Researcher: How does a small helical binder settle onto a surface that mixes exposed hydrophobic side chains with charges of both signs? Covering the former usually pays, while burying a charge without a partner is costly. The target is 2-oxo-tetronate isomerase from Cupriavidus necator.

Its sequence is: MPRFAANLSMMYNEHAFLDRFAAAAADGFRAVEFLFPYEHAAAELRARLDANGLTQALFNAAPGDWAAGERGLAALPGREADFRGTIGRALEYAGVIGNDRIHVMAGLIPADADRARCRATYLENLAFAANAAAAQGVTVLIEPINTRDMPGYFLNRQDDGQAICKEVGAANLKVQFDCYHCQIVEGDVAMKLKRDIAGIGHIQIAGVPERHEPDVGELNYPYLFEVMDTLGYDGWIGCEYRPRAGTSAGLGWLKPYLGR

The 78-residue minibinder starts as: ETPLARELRKLKKSPSDAAADEFFAFLEKNVPEDGEEGERARRARAKYDLLVKDQGSDDPSFWSELLSELELIFFFPP

In silico complex, binder last:
Amino acid sequence: MPRFAANLSMMYNEHAFLDRFAAAAADGFRAVEFLFPYEHAAAELRARLDANGLTQALFNAAPGDWAAGERGLAALPGREADFRGTIGRALEYAGVIGNDRIHVMAGLIPADADRARCRATYLENLAFAANAAAAQGVTVLIEPINTRDMPGYFLNRQDDGQAICKEVGAANLKVQFDCYHCQIVEGDVAMKLKRDIAGIGHIQIAGVPERHEPDVGELNYPYLFEVMDTLGYDGWIGCEYRPRAGTSAGLGWLKPYLGR
Amino acid sequence: ETPLARELRKLKKSPSDAAADEFFAFLEKNVPEDGEEGERARRARAKYDLLVKDQGSDDPSFWSELLSELELIFFFPP
């Protein structure tokens, strides 16, 4: 039976961020995820999780300057010290919040960049991140992301993500498999899940192409949930979508899975 | 850098009620009411109004929360 985490950066936007924890719990979620916690004290986030009986499934290491267009630092030569700082801060937050997964964004690469150099930097930085995270029992995640939504993003394909994890060789470095991105880039989502399941540390969902509820769009999510169960996936499934209307009103798709 | 990204960066560098008024005036003048862009602009306004009501712009976390939310509304998350 699949287990869902509400992405509080995307869902429950009807509420101020700290009020979203209670809203998700009231709808039957037992876990949450979000992008960047750093605007709030870690203790305050922990208090919201505890008060609502919620598990933190994951959050991201800081991506650099988002407003200036930065989308991760890990694959950017010359940014290694900044990257290491983001890992230290993320692990400090994870120690308080209690999550055992952190997503690390690769970065945007100029078209004329030396991609071999970027890849070497990425391997080195991921090795550092995985080693630092292991001391706290935390898994580092990398996510292949489509370039239609995020032009220039370094990591795009599932097989590349798995290859990078294998080359680094850390037991606690895995892929975050986002079905929305996988469908846009390559499709054949069920076969990628089957092929890669041992190297997948987190799964995310949204309807394709509009990134709304999973019961809207071209992907057959009830079928994909059966595939995930058959493969023995026992992690969280992050609901990373923008509700078409009110968040709670759009949760009809979730009701068959509640109570687990 | 798109004009929207530039206007949001300006607000981030010098947050104030006046700068927010400028940003939302930019949205009103430059974003069509219909379609996905119009929906994003309405969500941005709704978020601002919510935070003003709940926290007020003197709250220490107001500008950081508003700017985070605006970035997610207008730019795709990972």

Modeller: All structures and outcomes here are model predictions, so experiments might show something different. The starting binder has no reliable placement on the target. Each step is compared with the parent sequence, meaning the best design so far.

Researcher: What does serine 68 to isoleucine do, in the binder's fourth helix?

Modeller: It performs about the same in silico, so the parent sequence stays. Neither version docks convincingly, which leaves no contacts to interpret.

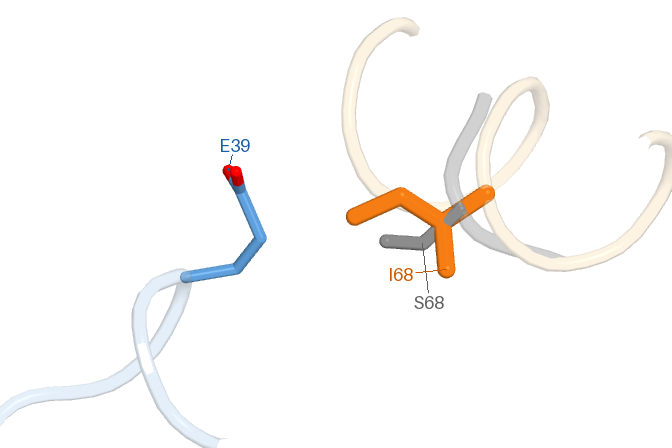
Serine 68 to isoleucine near target Glu39, with the old side chain gray, the new one orange and the target's residues blue. Throughout, dashed lines are the polar contacts of just the one model drawn; the text counts only contacts that most of the models share.

Researcher: What about glutamine 55 to tyrosine in helix 3, with glutamate 71 to methionine in helix 4?

Modeller: The pair outperforms the parent sequence in silico and is carried forward. A defined pose appears, with binder Tyr55 against target Ala16 and binder Met71 against target Trp66 and Ala67. More hydrophobic side chains plausibly suit these nonpolar patches, though neither swap can take the credit alone.

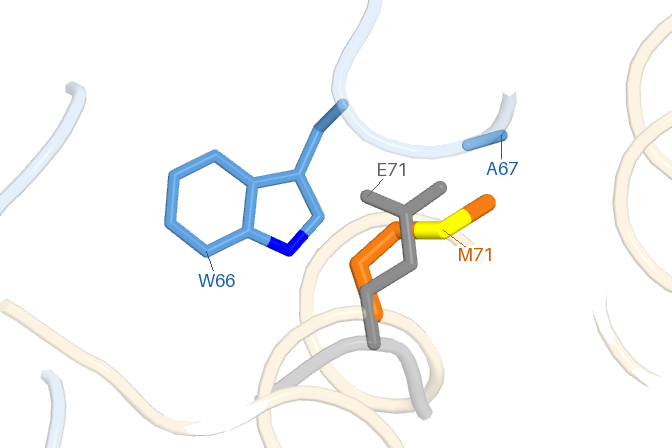
Glutamate 71 to methionine, with target Trp66 and Ala67.

Researcher: And arginine 43 to glutamine in helix 3, with proline 77 to aspartate in the tail loop?

Modeller: This variant underperforms badly in silico and is dropped. Binder Arg43 sits near the like charge of target Arg242, while binder Pro77 rests on target Met10 and makes a backbone hydrogen bond to target Arg211. After the swaps, the pose becomes uncertain. Losing proline's rigidity and nonpolar surface may outweigh any relief from repulsion.

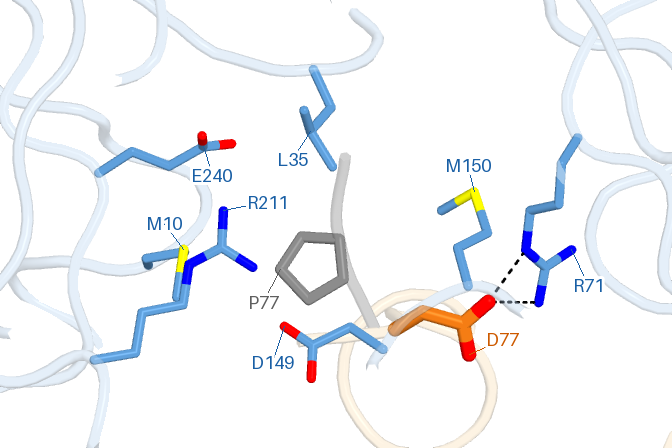
Proline 77 to aspartate, with target residues including Met10, Arg211 and Glu240.

Researcher: How does serine 64 to asparagine fare in helix 4?

Modeller: It comes out roughly level in silico, and serine stays. Binder Ser64 lies against target Glu39 and hydrogen-bonds to it, whereas asparagine only grazes it. That bond seems to contribute little, perhaps because water can replace it.

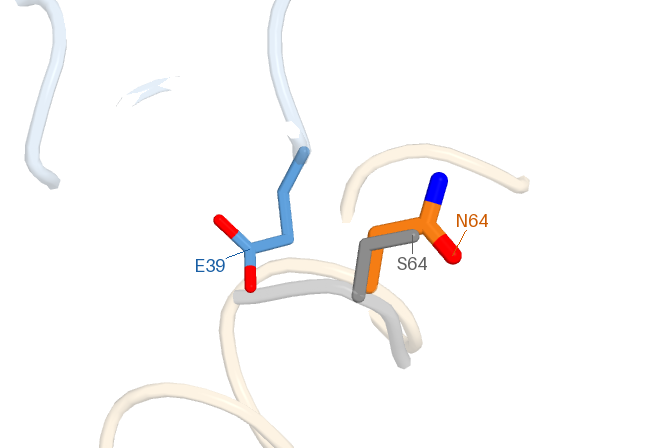
Serine 64 to asparagine beside target Glu39.

Researcher: What follows from glutamate 69 to tyrosine in helix 4, plus proline 78 to aspartate at the tail's tip?

Modeller: In silico it underperforms by a wide margin, so neither swap is kept. Binder Glu69 forms a salt bridge with target Arg20. Binder Pro78 nestles against target Leu35 and Met105, its backbone hydrogen-bonding to target His181 and Arg211. The variant has no dependable pose, and either losing the charge pair or putting a charged side chain on a hydrophobic patch could be responsible.

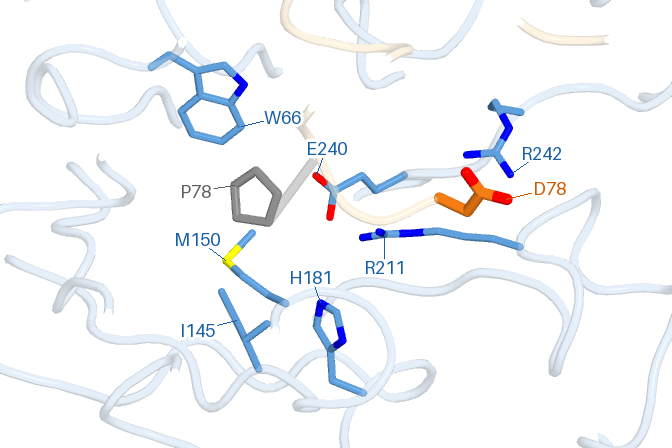
Proline 78 to aspartate, laid onto the parent sequence's pose near target Trp66, His181 and Arg211.

Researcher: What about lysine 47 to methionine in helix 3?

Modeller: Methionine outperforms lysine in silico and enters the parent sequence. Lysine hydrogen-bonds to the backbone of target Asn13 but brings a positive charge near target Arg20. Methionine lies against Asn13 with similar reach and no charge. Removing the repulsion probably outweighs losing both that bond and the packing of binder Glu65 on target Ala16.

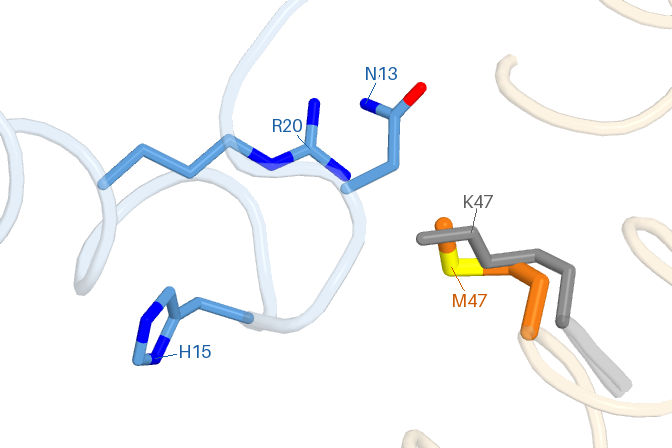
Lysine 47 to methionine, with target Asn13, His15 and Arg20.

Researcher: In the tail, how do phenylalanine 76 to tryptophan and proline 77 to aspartate do together?

Modeller: They underperform heavily in silico and are discarded. Tryptophan presses against target Leu35 and Trp66, where phenylalanine only brushes Trp66. Aspartate, however, loses proline's backbone hydrogen bond to target Arg211 and merely skims target Trp66, Asp149 and Met150. Both variants carrying binder Asp77 do poorly, which casts suspicion on it without isolating it.

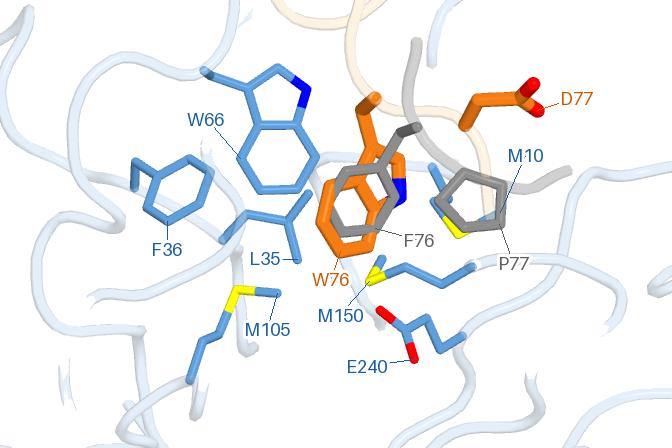
Phenylalanine 76 to tryptophan and proline 77 to aspartate, with target residues including Leu35, Trp66 and Met150.

Researcher: And leucine 50 to arginine in helix 3, with proline 78 to isoleucine in the tail?

Modeller: The result underperforms severely in silico, leaving the parent sequence unchanged. Binder Leu50 leans on target His15, and the backbone of binder Pro78 bonds to target Arg211, but the variant cannot be placed reliably. Isoleucine is nonpolar too, so proline's ring shape may matter, although the new arginine could share the blame.

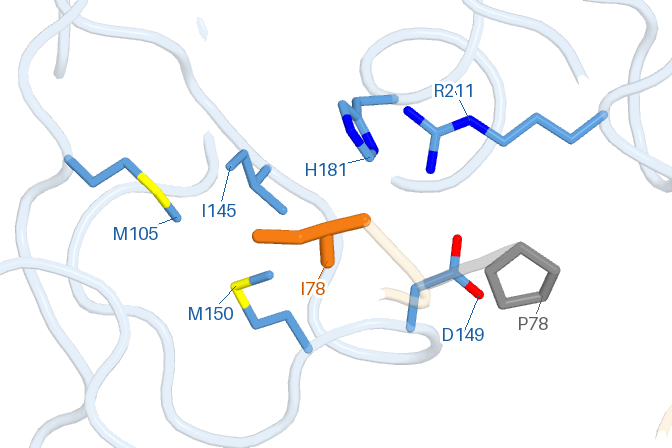
Proline 78 to isoleucine, laid onto the parent sequence's pose near target Met105, His181 and Arg211.

Researcher: What of glutamate 36 to tyrosine and glutamate 39 to tryptophan, both in the binder's third helix?

Modeller: This step underperforms in silico and is set aside. Binder Trp39 lies against target Arg242, which the glutamate it replaces hardly reaches. But binder Glu36's salt bridge to that arginine gives way to a glancing tyrosine contact, and binder Arg43 loses touch with it too. The lost bridge may cost more than is gained by packing or by removing a negative charge near target Glu210.

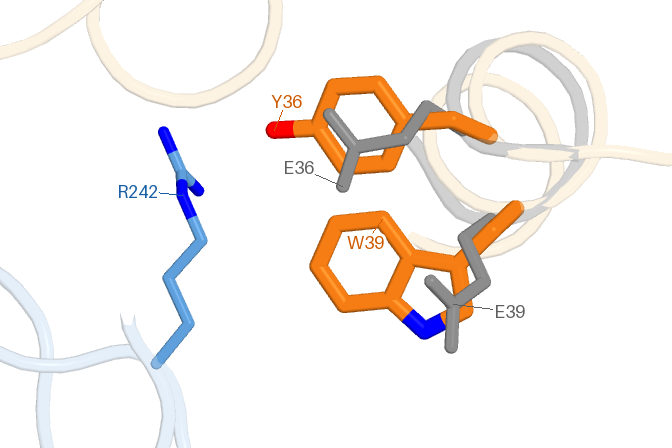
Glutamate 36 to tyrosine and glutamate 39 to tryptophan around target Arg242.

Researcher: How about glutamate 65 to serine in helix 4?

Modeller: Serine underperforms in silico, so glutamate remains. Binder Glu65 hydrogen-bonds to the backbone of target Phe17, whereas serine just grazes target His40. It is probably too short to make that bond, and new packing between binder Leu72 and target Phe36 does not appear to compensate.

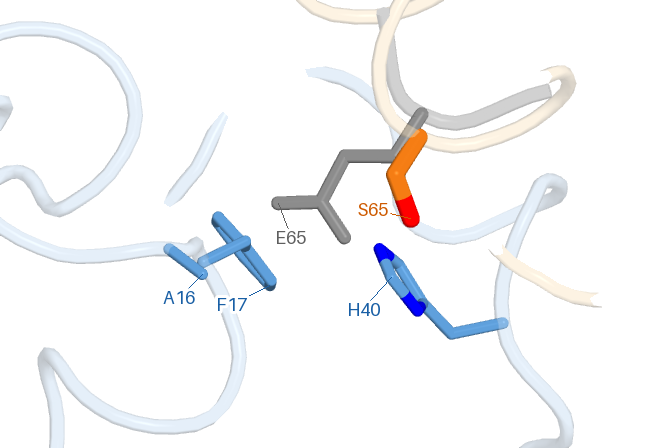
Glutamate 65 to serine, with target Ala16, Phe17 and His40.

Researcher: What happens with arginine 43 to tyrosine and leucine 50 to arginine in helix 3?

Modeller: The combination underperforms in silico and is not retained. Binder position 43 leaves target Arg242 to hydrogen-bond with target Asn13, and position 50 shifts from target His15 to Glu14. Binder Tyr55 gains hydrogen bonds to target Asp19 and the Ala16 backbone, while binder Asp54 no longer crowds Asp19's charge. Much of this looks favorable, so the contacts don't readily explain the loss. Since a pose survives with binder Arg50, its earlier disappearance more likely involves Ile78.

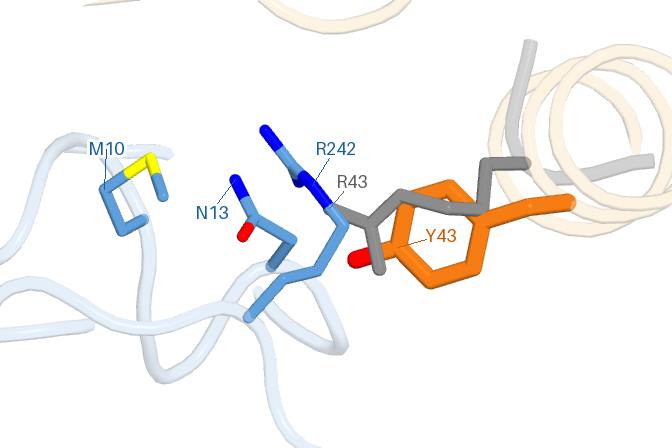
Arginine 43 to tyrosine, with target Met10, Asn13 and Arg242.

Researcher: And phenylalanine 76 to glycine in the tail?

Modeller: In silico, glycine outperforms phenylalanine and is adopted. Both make only slight contact with target Trp66, but binder Pro78 now settles against that ring. Binder Met47's packing on target Asn13 drops out, as does binder Pro77's backbone bond to target Arg211. Glycine's small size and flexibility may let the tip seat better.

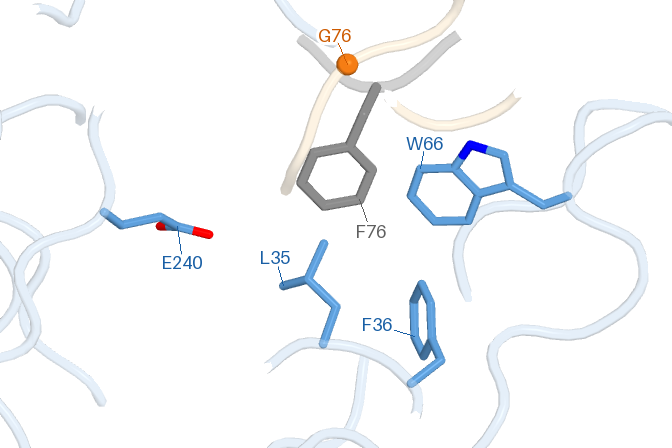
Phenylalanine 76 to glycine, with target Leu35, Phe36, Trp66 and Glu240.

Researcher: What about phenylalanine 75 to tyrosine in helix 4, alongside proline 78 to glutamate?

Modeller: That pair underperforms sharply in silico and is rejected. Binder Phe75 and Pro78 both rest on target Trp66, and the proline also contacts target Leu35, Met105, His181 and Arg211. No trustworthy pose remains after the swaps. Tyrosine's hydroxyl may contribute, but every variant replacing Pro78 loses its placement, which points toward the proline.

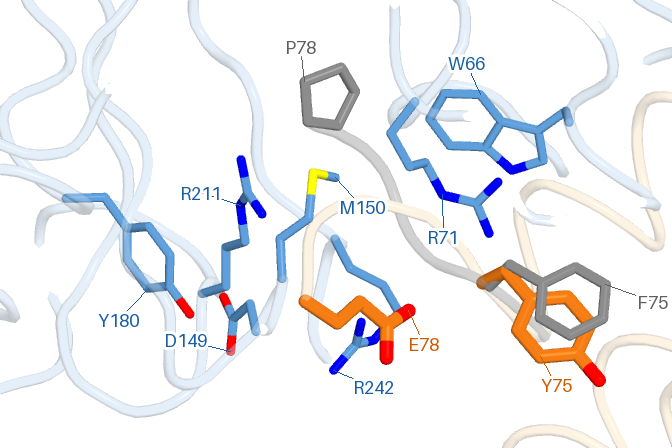
Proline 78 to glutamate and phenylalanine 75 to tyrosine, laid onto the parent sequence's pose near target Trp66, Met150 and Arg211.

Researcher: How do arginine 43 to glutamate and aspartate 54 to isoleucine fare in helix 3?

Modeller: Together they outperform the parent sequence in silico, and both are kept. Binder Glu43 turns a like-charge encounter with target Arg242 into a salt bridge. Binder Ile54 removes a negative charge beside target Asp19 and lightly touches it and Ala16. Either change could help by improving the charge match, even though binder Arg40 now lies against target Arg242.

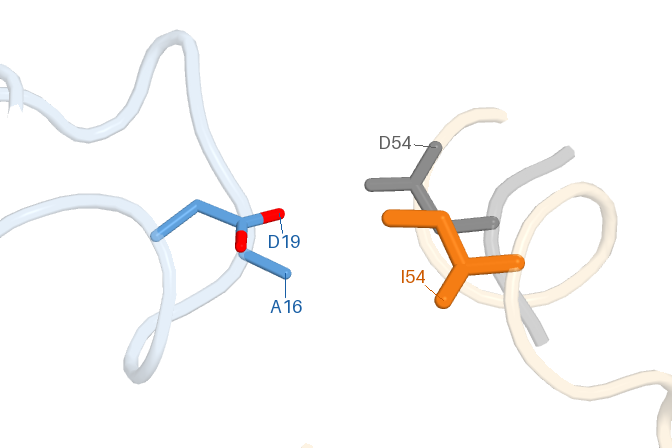
Aspartate 54 to isoleucine, with target Ala16 and Asp19.

Researcher: What does serine 68 to isoleucine in helix 4 do in this parent sequence?

Modeller: Here it underperforms greatly in silico, so serine stays. Binder Ser68 hydrogen-bonds to target Glu39, which isoleucine can only brush. Contacts shift elsewhere too: binder Arg40 leaves target Arg242, binder Ile54 replaces Leu50 on target His15, and binder Tyr55 and Glu65 meet target Ala16. A branched nonpolar group beside a carboxylate may displace the helices. The same swap is probably neutral in the starting design because there is no settled interface to disturb.

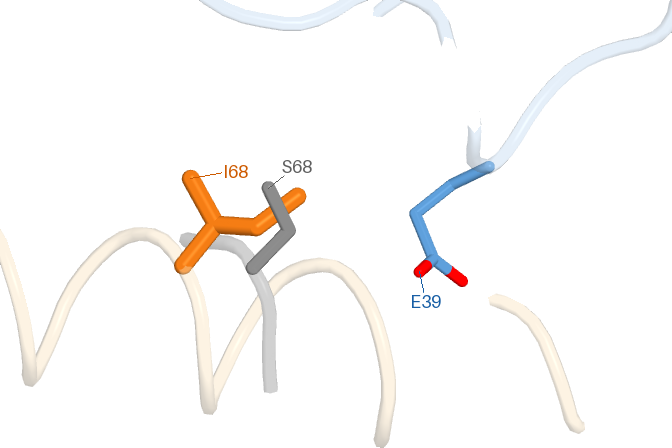
Serine 68 to isoleucine beside target Glu39.

Researcher: And serine 61 to histidine, also in helix 4?

Modeller: Histidine underperforms in silico and is left out. Neither side chain keeps a consistent contact with the target, so the interface offers no explanation.

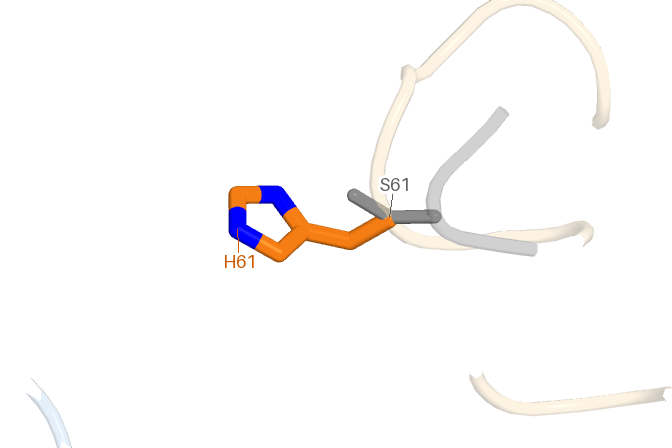
Serine 61 to histidine, with no target residue near enough to draw.

Researcher: Which design comes out best overall?

Modeller: The one carrying Glu43, Met47, Ile54, Tyr55, Met71 and Gly76. It far outperforms the start in silico and has a confidently predicted interface.

Its sequence is: ETPLARELRKLKKSPSDAAADEFFAFLEKNVPEDGEEGERAREARAMYDLLVKIYGSDDPSFWSELLSELMLIFFGPP

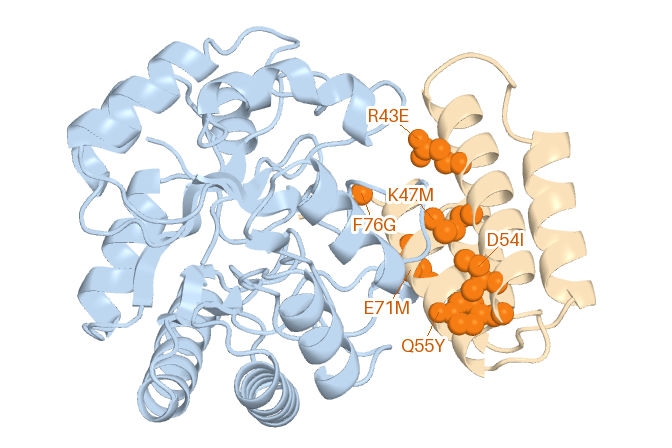
The whole final complex, with the target pale blue, the binder pale orange and side chains that differ from the start as orange spheres.

Researcher: What does this target want from a binder, then?

Modeller: The predictions favor a tail with glycine at 76 followed by two prolines. Binder Pro77 rests on target Met10, while binder Pro78 fits against target Leu35, Trp66 and Met105 and offers its backbone to His181 and Arg211. Nonpolar side chains line the modelled helical interface: binder Met71, Leu72 and Phe75 meet target Ala67, Leu35 and Trp66, respectively. Binder Leu50 and Leu51 cover target His15 and Ala16, and binder Met47 is back against target Asn13.

Among polar groups, the predictions favor binder Ser68 as a small donor to target Glu39, and binder Glu65 for reaching the backbone of target Phe17. Binder Glu43, Glu69 and Lys12 form salt bridges with target Arg242, Arg20 and Asp65, respectively, though none is tested alone.

The predictions disfavor a positive charge at binder position 47, a short side chain at 65, nonpolar bulk at 68 and histidine at 61. Paired swaps also argue against replacing either tail proline, or setting like charges beside target Asp19 and Arg242.